The target was the UPF0342 protein Cdeb_01565 from Caldibacillus debilis.

Target sequence: MPEDMYEVASQLGKAIRESEEFAALKEKYDELLKDDIARKIFDDFRVLQMRLQEKQMMGQPVSDAELMDAQKLALQVQQNEKILSLIEAEQRMGTVMNEINEIFMKPLAELYKILE

Starting binder sequence: MSKEALMFKNALEISLSKAEKTDDEEEFKKIRQKALNILNSVYFKAEGEDGALLFKFFALMNDAKEREEFIKTAKKRIRKLEELS

Predicted starting complex, target first:
């Protein structure tokens, strides 16, 4: 039984690698890496987005300058097809991963509900 | 309260507020999905006792598919995090 769990998990990894969502994500990353301009915009957007998200999660204020920078980068992202395609592929892959999490966490979630 | 537990709690509060403000099922599904992505990233960073606690809380949030269930579960997770801080 325990060794069956690890074998099944390995098979899941193979299925993820072979999925349409993974193929799309890899393709969009590869395309982005070939475009130095898009890559720079994407990197800047990610760094700022992560910093602002961390501030929000920590209850820290976001300055007007930070908001203006975020709006400027978001506009640049919205005008770059390669970046938009990558973000969309990441969202689709993330949705699949959350659905997979739900499936295998179900037994634990049911048990945790009983203990509450 | 650890940094990860605080981040988890704040993410729940933001997601709860958004979920309470919409009655549209498709908008709720988007709110839920974004919330789960954030919660997943936060609990993965936590270590020790906080890691185990936040993993449990994530599993419970991930199981709550309907809007009312999501709201109820989020409120309970927030209250428990406040009590343990």
């Amino acid at each position: 039984m325990p060794e069956d769990m690890y074998e099944v998990a390995s098979q899941l990894g193979k299925a993820i690698r072979e999925s349409e969502e993974f193929a799309a994500l890899k393709e969009k990353y590869d395309e982005l890496l070939k475009d130095d301009i898009a890559r720079k915009i994407f990197d800047d957007f990610r760094v700022l987005q992560m910093r602002l998200q961390e501030k929000q999660m920590m209850g820290q204020p976001v300055s007007d300058a930070e908001l203006m920078d975020a709006q400027k980068l978001a506009l640049q992202v919205q005008q770059n097809e390669k970046i938009l395609s990558l973000i969309e592929a990441e969202q689709r892959m993330g949705t699949v991963m959350n659905e997979i999490n739900e499936i295998f966490m179900k037994p634990l979630a049911e048990l945790y509900k009983i203990l509450e | 309260m650890s940094k990860e537990a605080l981040m988890f709690k704040n993410a729940l509060e933001i997601s709860l507020s958004k979920a309470e403000k919409t009655d549209d099922e498709e908008e709720f599904k988007k709110i839920r999905q974004k919330a789960l992505n954030i919660l997943n990233s936060v609990y993965f960073k936590a270590e020790g006792e906080d890691g185990a606690l936040l993993f449990k809380f994530f599993a419970l949030m991930n199981d709550a598919k309907e809007r009312e269930e999501f709201i109820k579960t989020a409120k309970k997770r927030i209250r428990k995090l406040e009590e343990l801080s």

All structures and binding effects described here were predicted by computation, and none was measured.

## Trial 1: K3P and E69N

K3P replaced a helix 1 lysine that paired with target E54 and lay against target M58, while E69N removed a helix 4 salt bridge to target K113. With both swapped in, the design ended up a weaker predicted binder, and the starting design remained the parent sequence. The variant could not be placed reliably on the target. Losing the charge pairs may have mattered, but this trial did not separate the substitutions.

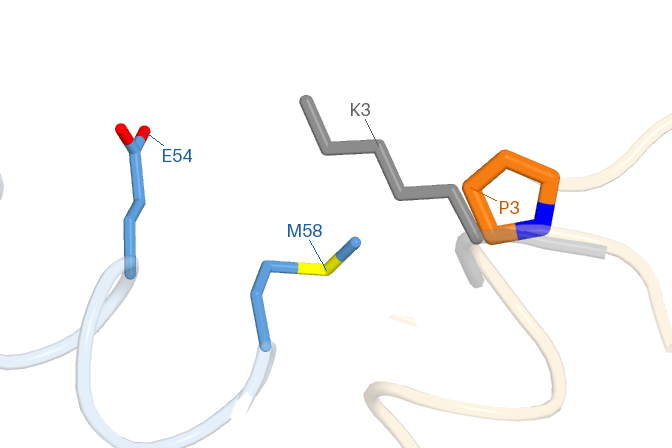
K3P beside target E54 and M58, with the old side chain in gray, the new one in orange and target residues in blue. These views use one predicted model apiece and draw its polar contacts as dashes; the text counts only contacts that most of the models share.

## Trial 2: F58Y

F58Y added a hydroxyl to a helix 3 ring that rested on target M105. It was likely a wash for predicted binding and was not adopted. Y58 kept that contact and hydrogen-bonded to target N101, while binder L36 replaced binder Q33 against target N98. The new bond may only have repaid the cost of taking its polar groups out of water.

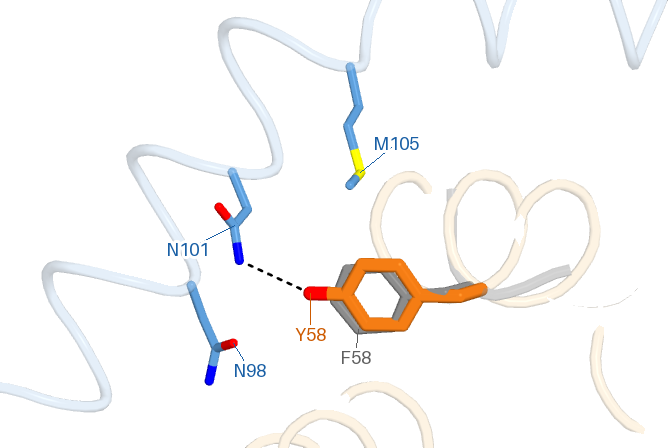
F58Y with target N98, N101 and M105.

## Trial 3: L6P and N62K

L6P changed a helix 1 leucine touching target M58, and N62K a helix 3 asparagine touching target E102. Under this pair, predicted affinity moved sharply downward, so the parent sequence stayed. No dependable bound structure emerged. Proline lacks the backbone NH that a helix needs and could have distorted helix 1, although the lysine may also have contributed.

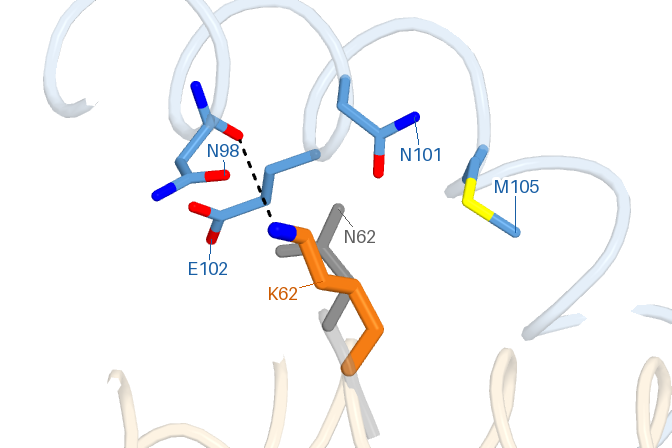
N62K with target N98, N101, E102 and M105.

## Trial 4: K65L

K65L replaced a loop lysine that formed a salt bridge with target E102. Our model estimated that it did not appreciably change binding, and it was left out. L65 still touched target E102, and binder R32 now supplied a salt bridge to it, which may have compensated. Binder Q33 gained a hydrogen bond to target T95 but left target N98, and binder A59 lost contact with target M105.

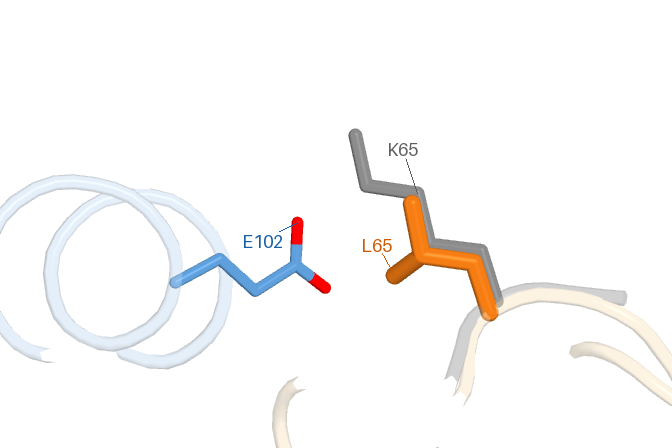
K65L beside target E102.

## Trial 5: K3L and L60K

K3L removed the lysine next to target E54 and M58, and L60K replaced a helix 3 leucine lying against target Y112. Where both were made, predicted affinity fell steeply, and they were discarded. The binding arrangement was too uncertain to read contacts from. A charge in place of the nonpolar contact with the tyrosine ring was one plausible cause, and the lost salt bridge another.

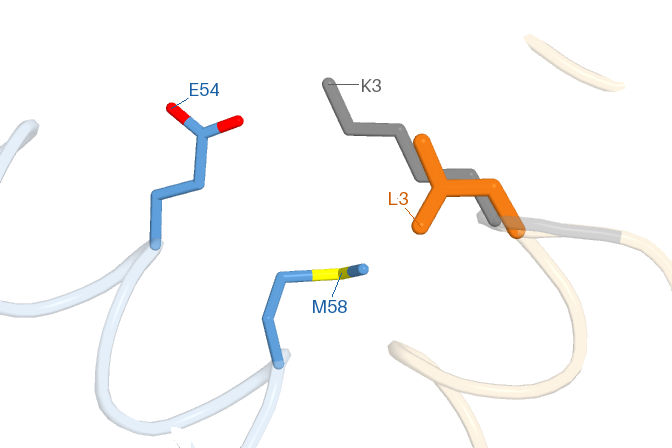
K3L with target E54 and M58, the variant overlaid on the pose of the parent sequence.

## Trial 6: K3P

K3P alone replaced the lysine that contacted target E54 and M58. With it swapped in, the design ended up a weaker binder in the prediction, and the parent sequence was retained. No trustworthy complex was obtained. K3P thus did harm without E69N, perhaps because proline offered neither the charge nor the reach of lysine.

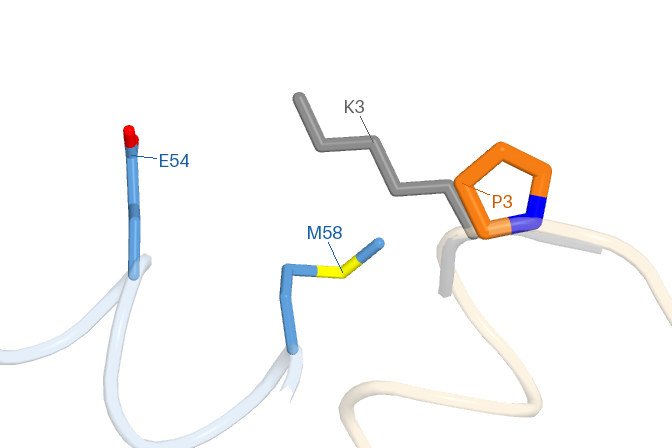
K3P with target E54 and M58.

## Trial 7: Q33N and F58Y

Q33N shortened a helix 2 glutamine lying against target T95 and N98, and F58Y again altered the ring on target M105. The pair was likely an improvement in predicted binding, and the variant became the parent sequence.

N33 stayed against target T95 and hydrogen-bonded to it, while its backbone bonded to target N98. Y58 again bonded to target N101. Binder L36 and K56 gained contacts with target N98 and E116, respectively, and binder A59 lost target M105. Since F58Y alone had been neutral, the gain probably required N33, either independently or together with Y58. Its shorter side chain may have positioned the amide better on this polar patch.

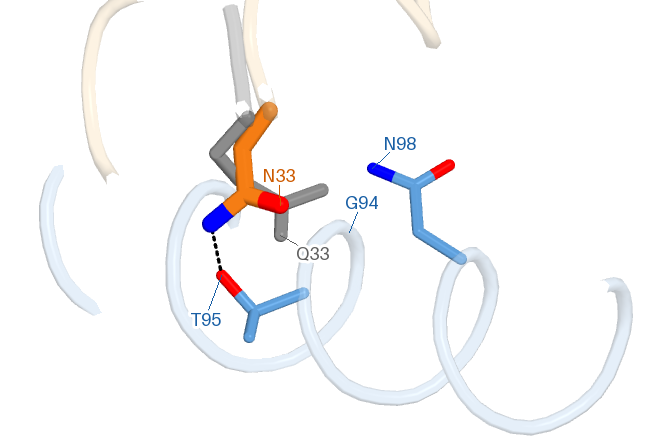
Q33N with target G94, T95 and N98.

## Trial 8: A59T

A59T enlarged a helix 3 alanine that touched target Y112. Under this substitution, predicted affinity hardly moved, and the alanine stayed. T59 reached target L108 and A109 as well as Y112. The extra packing may have been offset by placing a hydroxyl among largely nonpolar side chains.

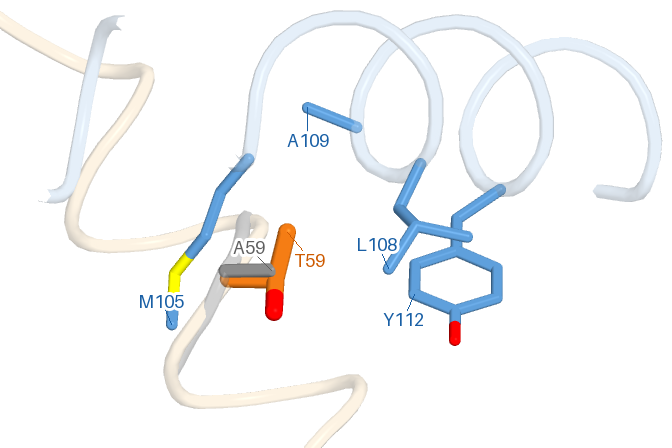
A59T with target M105, L108, A109 and Y112.

## Trial 9: L60E

L60E put a carboxylate in place of the leucine against target Y112. Our model estimated that it greatly diminished binding, and it was dropped. The variant had no reliable placement on the target. Glutamate presumably covered the aromatic ring poorly, and nearby target E116 may have repelled it.

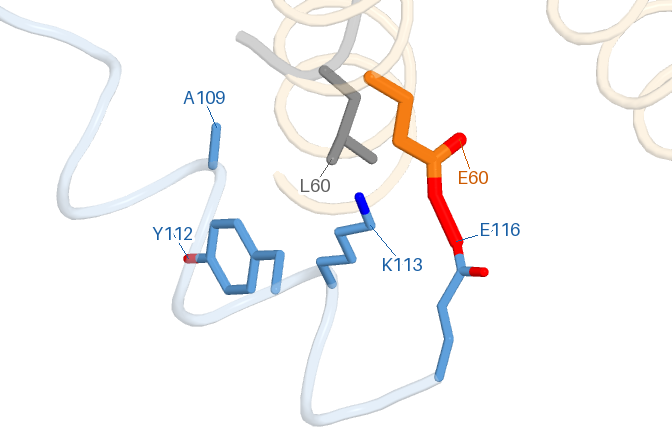
L60E with target A109, Y112, K113 and E116.

## Trial 10: N40H

N40H changed a helix 2 asparagine that only grazed target N101. Where it was made, predicted affinity was preserved, and the parent sequence stood. H40 made the same marginal contact, suggesting that this position contributed little. A new hydrogen bond from binder N62 to the backbone of target N98 brought no evident benefit.

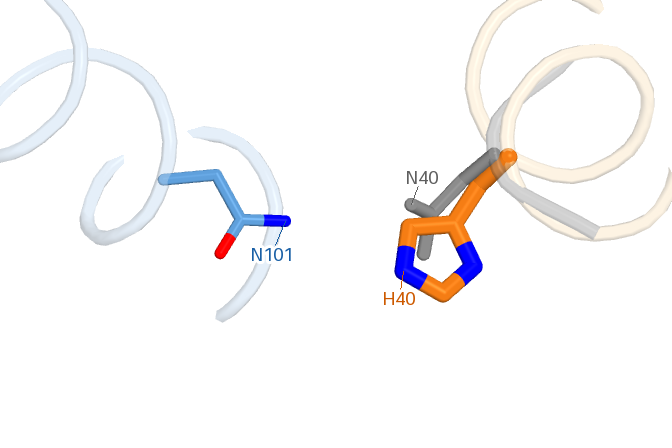
N40H beside target N101.

## Trial 11: K3I, F55I and E69D

K3I replaced a lysine that by now touched only target M58. F55I removed a helix 3 ring lying across target M105, L108 and Y112, and E69D shortened the partner of target K113. With all three swapped in, the design ended up a weaker predicted binder and was set aside.

I3 still met target M58, but I55 only brushed target M105 and L108, and D69 had no stable partner on the target. Binder A59 gained target A109, while binder L36 lost target N98. Reduced reach at binder positions 55 and 69 could explain the decline, though neither was tested alone.

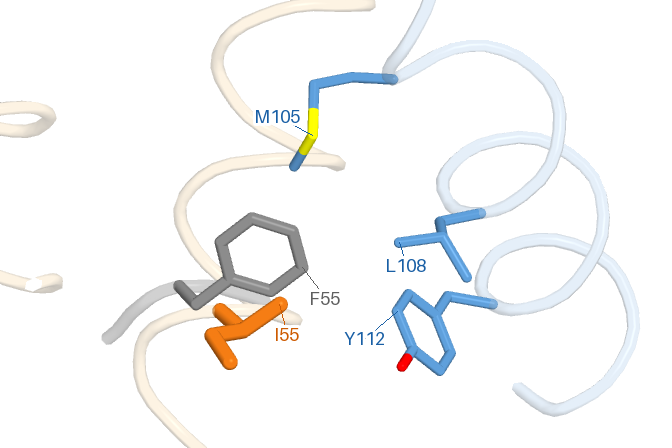
F55I with target M105, L108 and Y112.

## Trial 12: A59V

A59V gave a branched, nonpolar side chain to the position where alanine touched target Y112. It was likely an improvement in computed binding and was carried forward. V59 nestled among target M105, L108, A109 and Y112, although binder K56 lost a salt bridge to target E116. Valine has nearly the shape of threonine with a methyl in place of the hydroxyl, so the comparison with A59T suggested that this patch rewarded added bulk when it was hydrophobic.

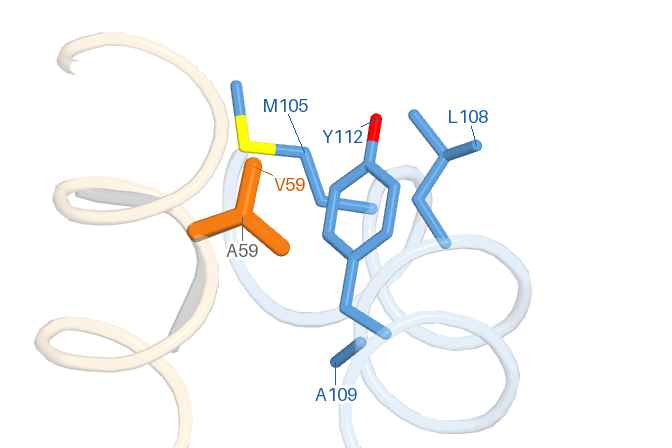
A59V with target M105, L108, A109 and Y112.

## Trial 13: F44Q, N62T and D63Q

F44Q changed a helix 2 residue with no lasting target contact, and N62T one that touched target E102. D63Q replaced a helix 3 aspartate that paired with target K106 and K113 and touched target A109, but also sat near the negative charge of target E102. Under these substitutions, predicted affinity moved upward, and all three entered the parent sequence.

Q63 hydrogen-bonded to the backbone of target E102 and lay against target K106 and A109. T62 only skimmed the target, and Q44 still had no lasting contact. Binder K30 gained target Q91, and binder L60 gained target A109 and K113, while binder Y58 lost target M105 and binder K65 lost its salt bridge. Relief of charge repulsion may have outweighed the lost ion pairs, but no single substitution could be credited.

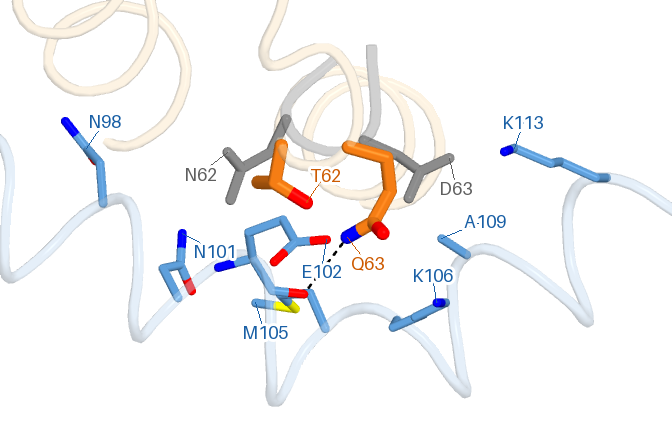
D63Q and N62T with target N98, N101, E102, M105, K106, A109 and K113.

## Trial 14: K56R, L60Y and R77I

K56R changed a helix 3 lysine on target Y112, and L60Y the leucine against target A109, Y112 and K113. R77I removed a helix 4 salt bridge to target E116. Our model estimated that the set diminished binding, and it was not kept.

R56 stayed on target Y112. Y60 touched and hydrogen-bonded to target E116 and Y112, bonding to the latter's backbone, but gave up target A109 and K113. I77 made no consistent contact. The new hydrogen bonds apparently did not make up for the lost packing and charge pair.

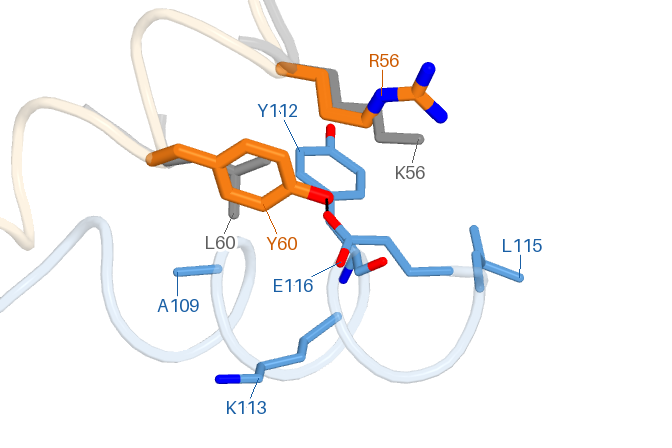
L60Y and K56R with target A109, Y112, K113, L115 and E116.

## Trial 15: K30I

K30I replaced a helix 2 lysine resting against target Q91. Where it was made, modelled affinity was essentially preserved, and the lysine was retained. I30 touched the same glutamine, so this contact seemed not to depend on a positive charge.

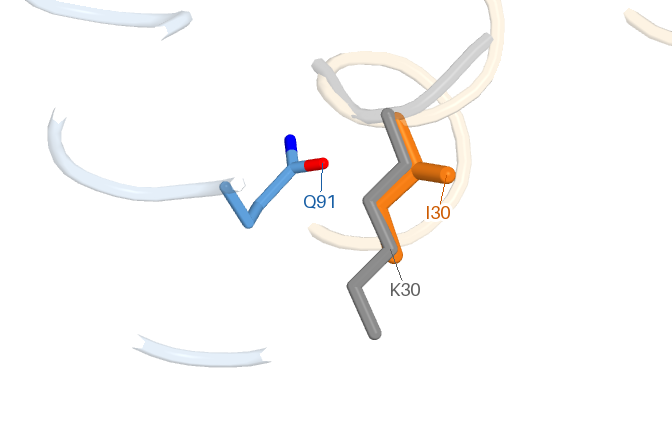
K30I beside target Q91.

## Trial 16: I38M

I38M changed a helix 2 isoleucine in contact with target Q53 and M57. With methionine swapped in, the design ended up a stronger predicted binder and became the parent sequence. M38 had the same partners, so the contacts alone did not explain the gain. Its flexible, unbranched chain may have fitted them more closely or suited the helix better.

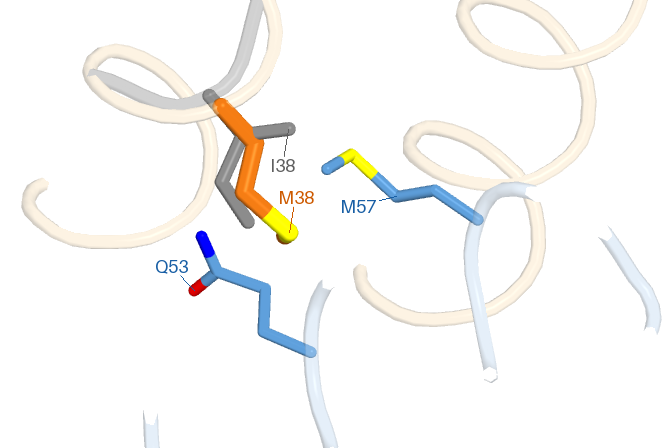
I38M with target Q53 and M57.

## Trial 17: R32E, K34E and V59K

R32E and K34E reversed two charges on helix 2, the first lightly touching target N98 and the second target Q49 and Q53. V59K replaced the valine among target M105, L108, A109 and Y112. The combination was likely a major setback for predicted binding and was rejected.

E32 remained marginal, and E34 had no persistent contact. K59 kept the valine's neighbors, but binder F55 lost target L108 and binder L60 lost target Y112. A long, charged side chain probably disrupted this hydrophobic cluster, though the charge reversals may have shared the blame.

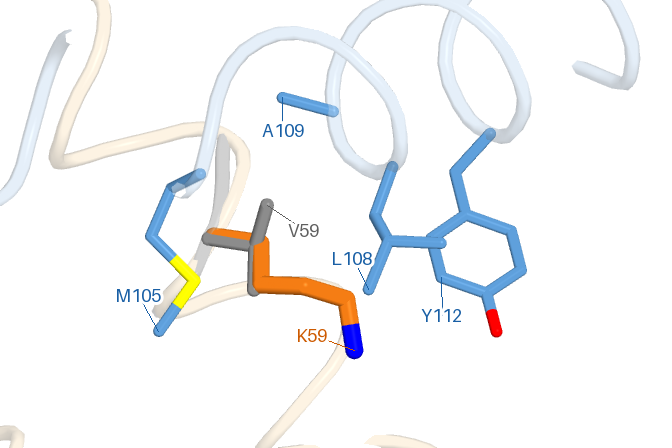
V59K with target M105, L108, A109 and Y112.

## Trial 18: A11I

A11I enlarged a helix 1 alanine lying against target M57. Under this substitution, predicted affinity moved downward, and the alanine was kept. I11 touched the same methionine and binder K3 regained target M58, but binder N33 lost a hydrogen bond to the backbone of target Q91. The added bulk may have nudged the binder out of position.

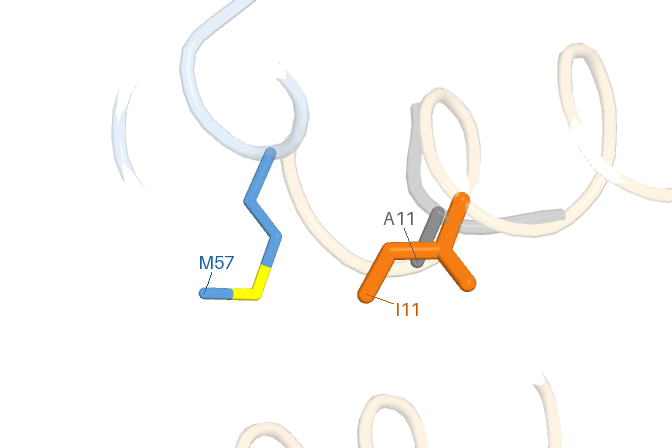
A11I beside target M57.

## The resulting design

The best design came from trial 16. It carried Q33N, I38M, F44Q, F58Y, A59V, N62T and D63Q, had a confidently modelled interface, and was predicted to bind far better than the starting design.

Final binder sequence: MSKEALMFKNALEISLSKAEKTDDEEEFKKIRNKALNMLNSVYQKAEGEDGALLFKFYVLMTQAKEREEFIKTAKKRIRKLEELS

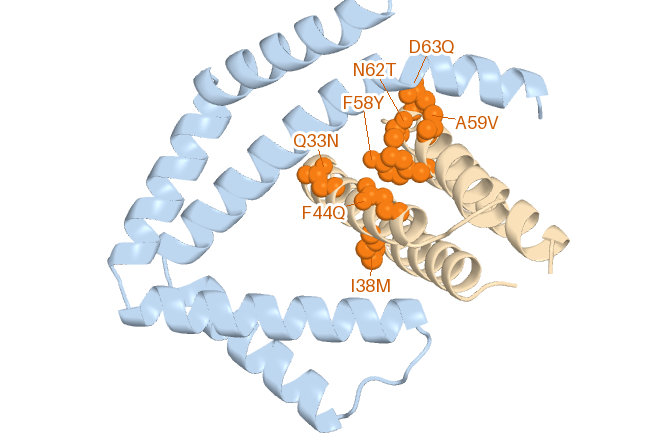
The final complex, with the target in pale blue, the binder in pale orange and side chains that differ from the start as orange spheres.

## What the predictions favored

On binder helix 3, the predictions favored hydrophobic coverage of target M105, L108, A109 and Y112, with phenylalanine at 55, a compact valine at 59 and leucine at 60. Neutral hydrogen-bonding side chains suited the adjoining polar surface: binder N33 met target Q91, T95 and N98, binder Y58 met target N101, and binder Q63 met the backbone of target E102. Each of these three was adopted as part of a combination.

Around target M57, the preferred binder residues were methionine at 38 and a small alanine at 11, alongside the unchanged M7 and N10. Binder K76 and R77 provided positive partners for target E116.

The predictions argued against charge at binder position 60, proline in helix 1 and branched bulk at 11. With less certainty, because the evidence came from combined substitutions, they also disfavored lysine at 59, a smaller side chain at 55 and loss of the salt bridge at 77.